A nanobody against ribosomal protein bL9

The surface covered by the starting nanobody lay mostly along one helix of large ribosomal subunit protein bL9 from Candidatus Cloacimonadota, where acidic side chains were interspersed with leucines, and extended onto a neighbouring strand and loop. Every structure and binding effect described here was computed, not measured.

Target, possibly a single domain of the protein: MNIILKKNVESLGDVGDVVKVADGYARNFLFPKGFAIQATDKNKKLIEKFKDEEEKRLAEELKQAEMIIKQIEKNPMLFTRIADENGHLYGSVNEQDIVNELKEKDLIIDKHNVKMEQHIKELGDHEVTIELKGEIQGTLKIKVEKEEKE

Starting nanobody: QVQLVESGGGLVQAGGSLRLSCAASGRTTPDYNLAWFRQAPGKEREFVAAVGRRGRTKYADSVKGRFTISRDNAKNTVFLQMNSLKPEDTAVYYCAAVIRTRITRGEDDYRYWGQGTQVTVSS

Folding the sequences together gives this model.
């Protein structure tokens, strides 16, 4: 059936597009989730309204991403880890460790937003890139200190 | 709710240069992907260049190396520097804008359009 997208949907297209999809996909997923409506002549009159709403939503999402990046760049992160005599960690600091630490500061991101070529395996100062939607990115400063026995 | 106004078009000899400007009013331009399109007489409107929110650029193959798109967010302006102009570059040039997460080349993907400025390149 032909449907009108109410939102940008990655594999289908952009808000206001008329797309042909399987009937079951529309009825069981797209319509209930509010992603689309049936492409009738009456409903096509709503396309500009959908575009206005999606534009407003996306602009707000991008503003929130910018605020998150600003907070990340203002707040260097500290990890304490067990390390050997040469400063090598017995484990590592990985993407999930960073996500968990940010969550404790009410900064919610996904693991894939943390850009690491290699996990952190040494004491000292490190930098990690955080990339959010809209190609919005910032540098997270991380310090790894040796855990002291008490 | 952005209005776009192009300027800087005109008549120039082949091999010459022009700089087009597009002034935006309304919503802050840093949110927009911005583009130039052109339409020659009797032809469909075609993509020329685009610049993303973060400064990433894309160009049509026919203009790579000769044209440069740039943006000045403080002045709400996008520019197209056109060097080594050819008679084939003769067209009405349009500025376009859309809020998207990624740069796009498709005419139908752009929501806001200017009225166009004429560029004529003589032999």
């Amino acid at each position: 059936m032909n449907i009108i997208l109410k939102k940008n949907v990655e594999s289908l297209g952009d808000v206001g597009d008329v797309v042909k999809v399987a009937d079951g996909y529309a009825r069981n997923f797209l319509f209930p989730k509010g992603f689309a409506i049936q492409a009738t002549d009456k409903n096509k009159k709503l396309i500009e309204k959908f575009k206005d709403e999606e534009e407003k939503r996306l602009a707000e999402e991008l503003k929130q991403a910018e605020m998150i990046i600003k907070q990340i760049e203002k707040n260097p992160m500290l990890f304490t880890r067990i390390a050997d005599e040469n400063g090598h960690l017995y484990g590592s600091v990985n993407e999930q460790d960073i996500v968990n630490e940010l969550k404790e500061k009410d900064l919610i991101i996904d693991k894939h937003n943390v850009k690491m070529e290699q996990h952190i395996k040494e004491l000292g100062d490190h930098e990690v890139t955080i990339e959010l939607k809209g190609e919005i990115q910032g540098t997270l400063k991380i310090k790894v200190e040796k855990e002291e026995k008490e | 709710q952005v209005q776009l106004v192009e300027s800087g078009g005109g008549l120039v000899q082949a091999g010459g240069s022009l700089r087009l400007s597009c002034a935006a009013s309304g919503r802050t331009t840093p949110d927009y992907n911005l583009a130039w399109f052109r339409q020659a007489p009797g032809k469909e409107r075609e993509f020329v260049a685009a610049v993303g929110r973060r400064g990433r650029t894309k160009y049509a193959d026919s203009v790579k190396g000769r044209f440069t798109i740039s943006r000045d967010n403080a002045k709400n302006t996008v520019f197209l520097q056109m060097n080594s102009l050819k008679p084939e570059d003769t067209a009405v040039y349009y500025c376009a804008a859309v809020i998207r997460t990624r740069i796009t080349r498709g005419e139908d993907d752009y929501r806001y359009w200017g009225q166009g400025t004429q560029v004529t390149v003589s032999s």

Numbering runs sequentially along each chain and follows no antibody scheme. All substitutions were in the binder, and each mutant was built on and compared with the best design so far, the incumbent.

1. I99V shortened a CDR3 side chain that lay against E55, L58 and A59 of the target helix. Predicted affinity increased, and the mutant became the incumbent. Valine reached the same residues, so the contacts did not explain the gain, although the smaller branched side chain may have fitted more comfortably.

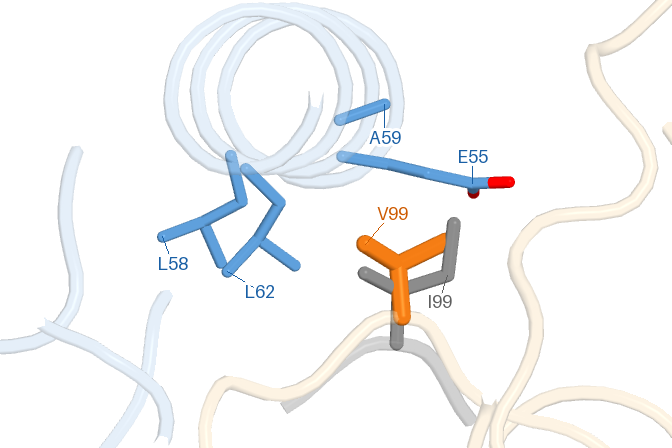
I99V beside target E55, L58, A59 and L62, with the old side chain gray, the new one orange and target residues blue. Here and below, any dashes link polar atoms that lie close in one sampled model; some don't hold up in repeat predictions, and the text doesn't count them.

2. R100H replaced a CDR3 arginine that formed a salt bridge with the target's D14. Predicted binding was essentially unchanged, and the incumbent stayed. Histidine gave up the bridge and only grazed target L58 and L62, which suggested that this ion pair contributed little.

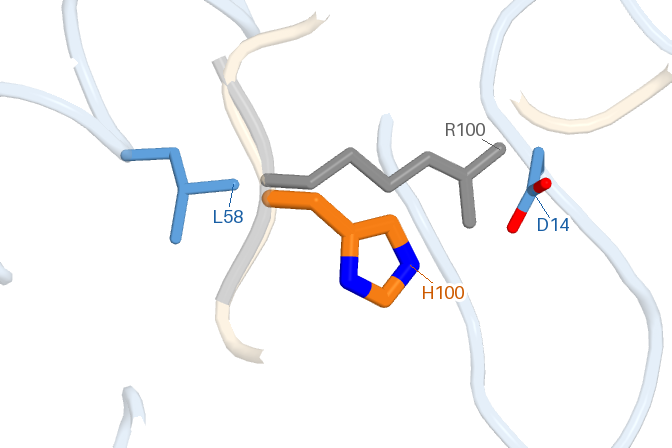
R100H with target D14 and L58.

3. R53F+R56K altered two CDR2 arginines: R53 lay on target L62 and paired with E66, while R56 lay along target E135 and paired with it. Computed binding went down sharply, and the mutant could not be placed reliably on the target. Losing the charge at 53 or the guanidinium group at 56 may have been responsible, but the two effects were not separable.

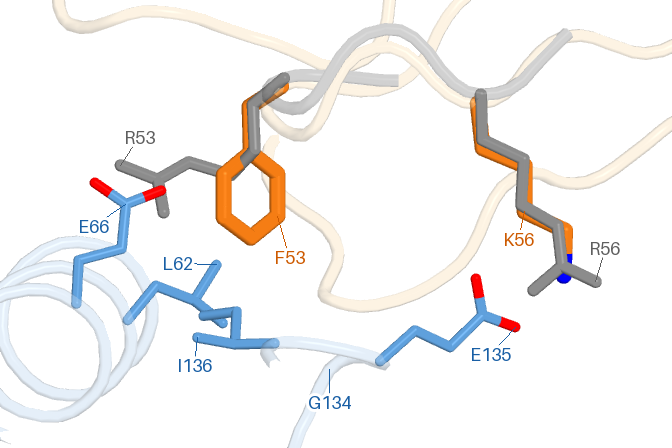
R53F+R56K, laid onto the incumbent's pose, with target L62, E66, G134, E135 and I136.

4. D31F+Y32L+T101L changed both CDR1 and CDR3. In the binder, D31 had no steady contact, Y32 brushed target E55, and T101 rested on target K133. The combination was predicted to diminish binding. With no dependable model of the complex, there was no telling which of the hydrophobic replacements was at fault.

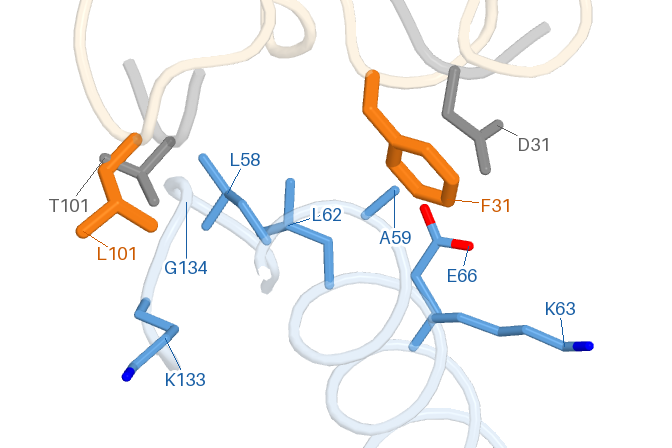
T101L and D31F with target L58, A59, L62, K63, E66, K133 and G134.

5. R111S removed a CDR3 arginine that bridged the target's E48, D52 and E55 and leaned on its K51. Predicted affinity decreased steeply, and no convincing pose remained. As a lone substitution, this tied the loss to position 111. Serine has neither the reach nor the charge to engage carboxylates on successive helical turns, so the arginine was probably an anchor.

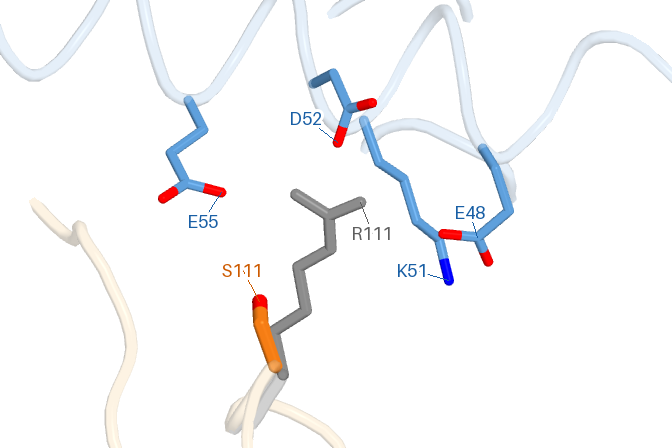
R111S, laid onto the incumbent's pose, with target E48, K51, D52 and E55.

6. R53W+Y112R exchanged the arginine at target L62 and E66, along with a CDR3 tyrosine that packed against and hydrogen-bonded to target E55. The mutant was far inferior by the score, and its placement was uncertain. Tryptophan could not have kept the salt bridge and may have been too bulky, though the change at 112 could also have contributed.

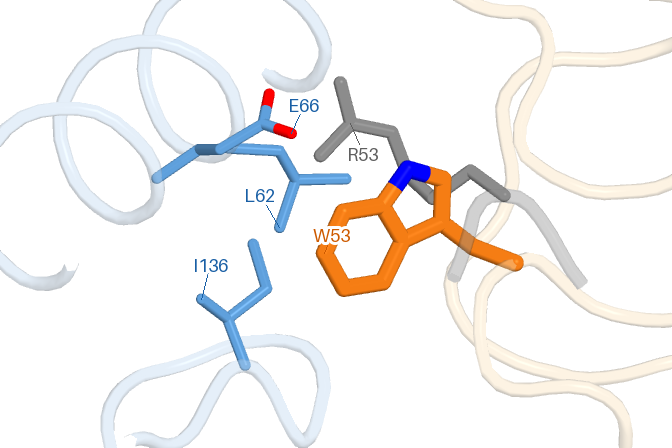
R53W with target L62, E66 and I136.

7. T29D+R53Y+R54Q changed a CDR1 threonine with no lasting contact, the same R53, and the binder's R54, which rested on target I136. Predicted binding was reduced, with no trustworthy pose to inspect. The mutant had shed two positive charges and gained a negative one, plausibly a poor trade against so acidic a surface.

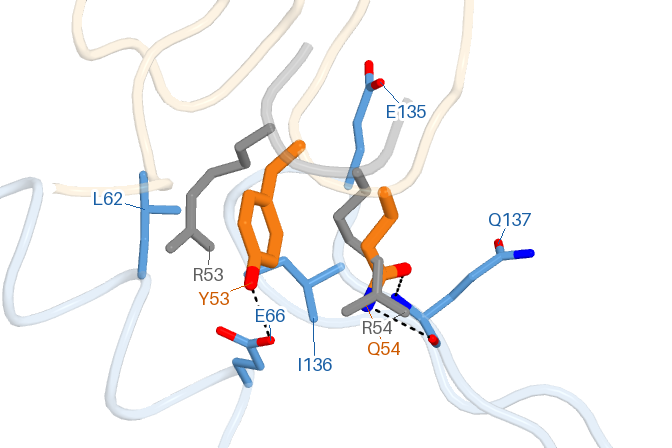
R54Q and R53Y with target L62, E66, E135, I136 and Q137.

8. Y32P+Y112R replaced two tyrosines at target E55, the first barely in contact and the second packed and hydrogen-bonded. Computed binding held about level, so the incumbent was retained. Neither new residue made a steady contact, and the nanobody shifted. Its P30 settled on target A59 and L62, and its R54 moved from target I136 to E135, while its R53 left L62 and its R111 lost the bridge to E55. The new packing apparently offset the losses, so Y112 was dispensable in this setting.

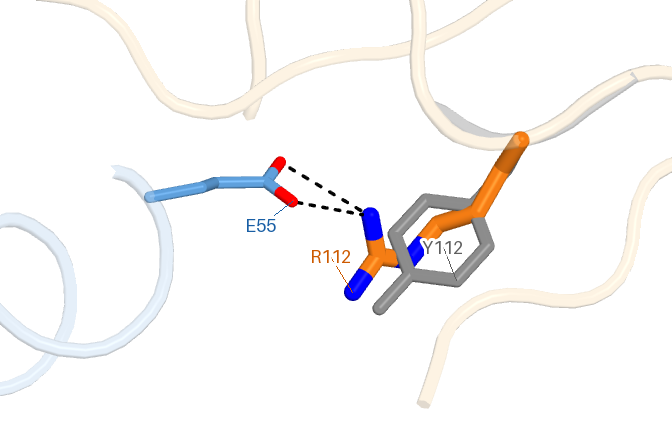
Y112R with target E55, the incumbent laid onto the mutant's pose.

9. R100K+T101Y changed adjacent CDR3 residues, the arginine paired with target D14 and the threonine touching only target K133. The pair was predicted to boost binding and was carried forward. Lysine preserved the D14 bridge, while tyrosine spread across target L58, E61, L62, K133 and G134 and hydrogen-bonded to E61. A ring spanning helix and strand, with its hydroxyl satisfied, was the likelier source of the gain, though neither substitution was tried alone.

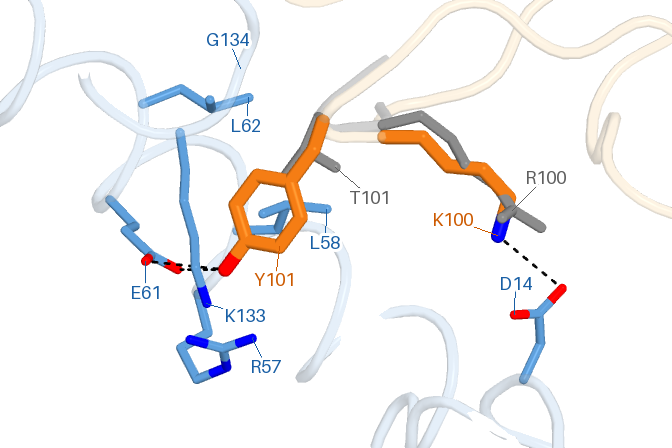
T101Y and R100K with target D14, R57, L58, E61, L62, K133 and G134.

10. R54F+R111Y put aromatic rings in place of the arginine on target I136 and the arginine among target E48, D52 and E55. Predicted affinity decreased greatly. The nanobody adopted a different pose, with its F54 on target V15, K51, E54 and E55, and its Y111 over at target E135. As with serine, loss of the charge at 111 probably released the original arrangement, although F54 may have played a part.

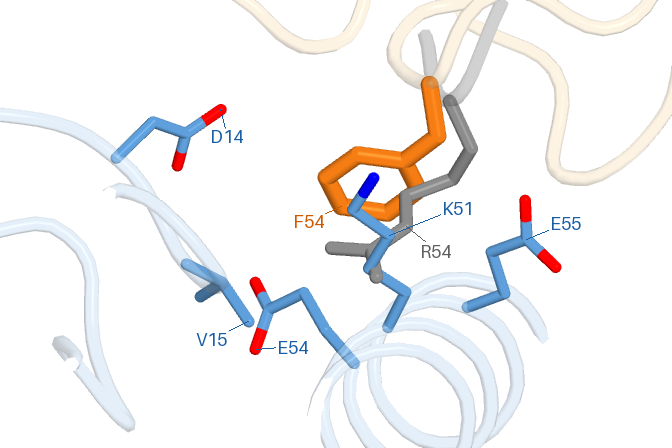
R54F with target D14, V15, K51, E54 and E55, the incumbent laid onto the mutant's pose.

11. D31F+Y101L+D108S replaced the binder's D31, now just reaching target A59 and K63, the broadly packed Y101, and D108, which had no steady partner. Computed binding went down. Leucine kept target L62, K133 and G134 but lost L58 and E61, hydrogen bond included, and neither F31 nor S108 found a stable contact. The binder's Y32 gained target L62, E66 and a hydrogen bond to the K63 backbone, while its R53 left L62. The smaller footprint at 101 was a plausible, unproven cause.

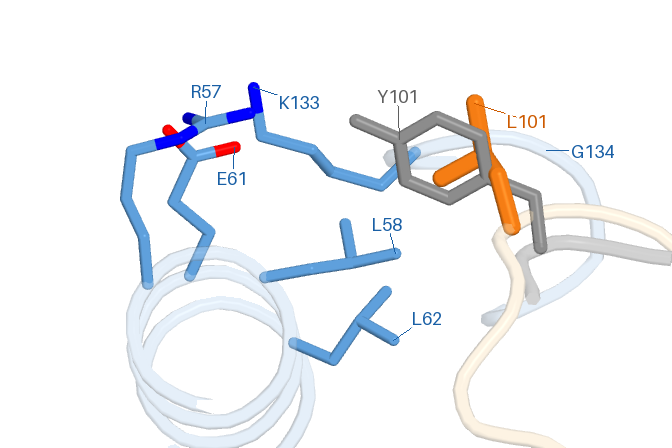
Y101L with target R57, L58, E61, L62, K133 and G134.

12. R53Y, on its own, replaced the arginine that lay across target L62 and paired with E66. The mutant was inferior by the score. Tyrosine only skimmed E66, so in this background both the ion pair and the packing seemed to be lost with nothing in return.

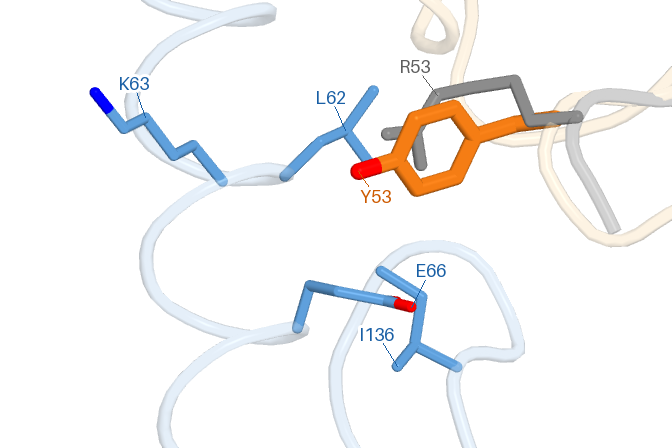
R53Y with target L62, K63, E66 and I136.

13. V99I+K100Y+I103N restored isoleucine against target E55, L58 and A59, replaced the lysine paired with target D14, and changed an isoleucine in slight contact with target E135. Predicted binding was much reduced, and no pose could be assigned with confidence. Isoleucine at 99 had already scored below valine, but the starting design had accommodated it, so the other substitutions probably shared the blame.

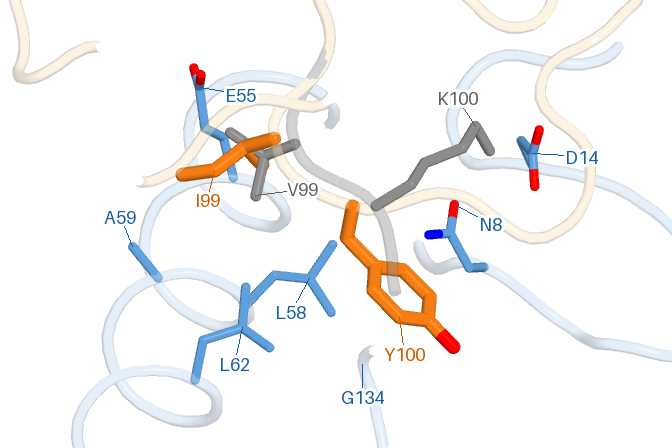
V99I and K100Y with target N8, D14, E55, L58, A59, L62 and G134.

14. V99W introduced the largest side chain where valine met target E55, L58 and A59. It was predicted to diminish binding severely and left the complex poorly defined. Together with the preference for valine over isoleucine, this implied little room between CDR3 and the helix.

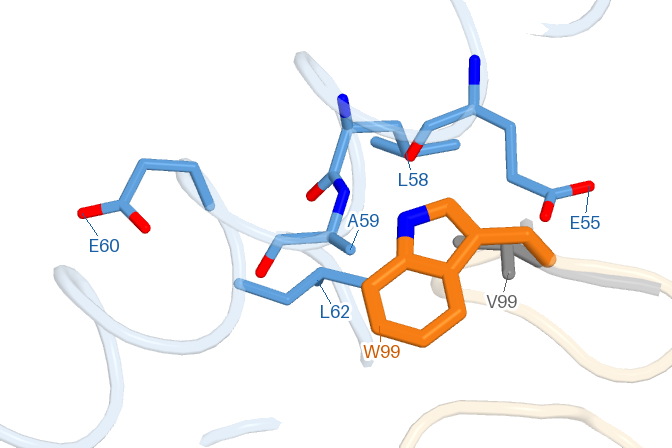
V99W, laid onto the incumbent's pose, with target E55, L58, A59, E60 and L62.

15. D31F+R53Y+D109R changed all three CDRs. The binder's D31 grazed target A59 and K63, its R53 held L62 and E66, and its D109 sat close to the like-charged target D14. Predicted binding was improved, and the mutant became the incumbent. F31 covered target A59, L62, K63 and E66, while Y53 packed on L62 and I136 and hydrogen-bonded to the G134 backbone. R109 lay against target D14 and formed salt bridges with D14 and D17, and R111 added packing on target D52. Since R53Y alone had been unfavorable, the gain evidently needed at least one of its companions. Turning repulsion into attraction at 109 was an appealing explanation, and the two rings may have cooperated around L62, but neither idea was tested separately.

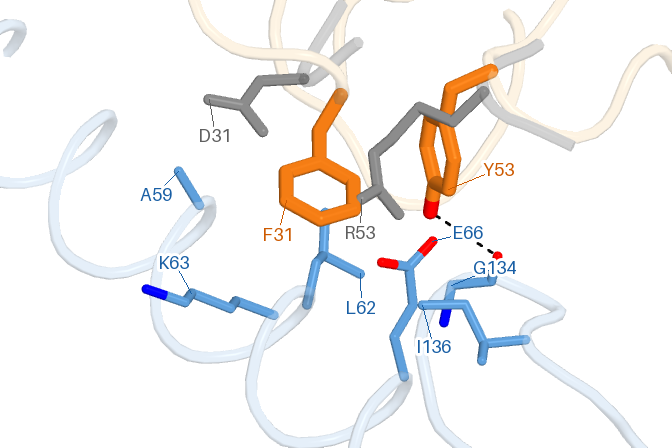
R53Y and D31F with target A59, L62, K63, E66, G134 and I136.

This last mutant was the best overall, carrying D31F+R53Y+I99V+R100K+T101Y+D109R. Its predicted binding was far better than that of the starting design, with moderate confidence in the modelled interface.

Final nanobody: QVQLVESGGGLVQAGGSLRLSCAASGRTTPFYNLAWFRQAPGKEREFVAAVGYRGRTKYADSVKGRFTISRDNAKNTVFLQMNSLKPEDTAVYYCAAVVKYRITRGEDRYRYWGQGTQVTVSS

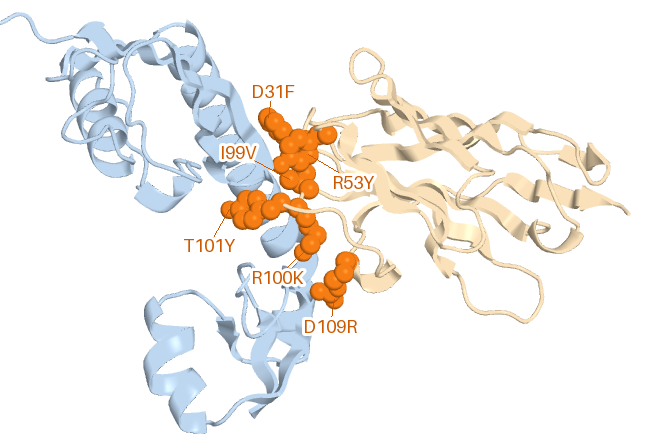
The final complex, with the target pale blue, the binder pale orange and side chains that differ from the start as orange spheres.

The predictions favored a binder that met this target's acidic patches with positive charge and covered its leucines with aromatic rings. The clearest requirements were arginine at 111, facing target E48, D52 and E55, and a small hydrophobic residue at 99, against target E55 and L58. Tyrosine at 101 suited the space between helix and strand, and arginine at 109 suited target D14 and D17, although both arrived with other substitutions. Lysine at 100 also paired with D14, but the charge there appeared less important. The binder's R54 on target I136, R56 on E135 and Y112 on E55 completed the interface without being tested singly.

Around target L62, phenylalanine at 31 and tyrosine at 53 were favored only when present together and with R109; otherwise arginine remained the better choice at 53. The predictions argued against bulk at 99, a neutral residue at 111, and removing CDR2's positive charges without new contacts to compensate.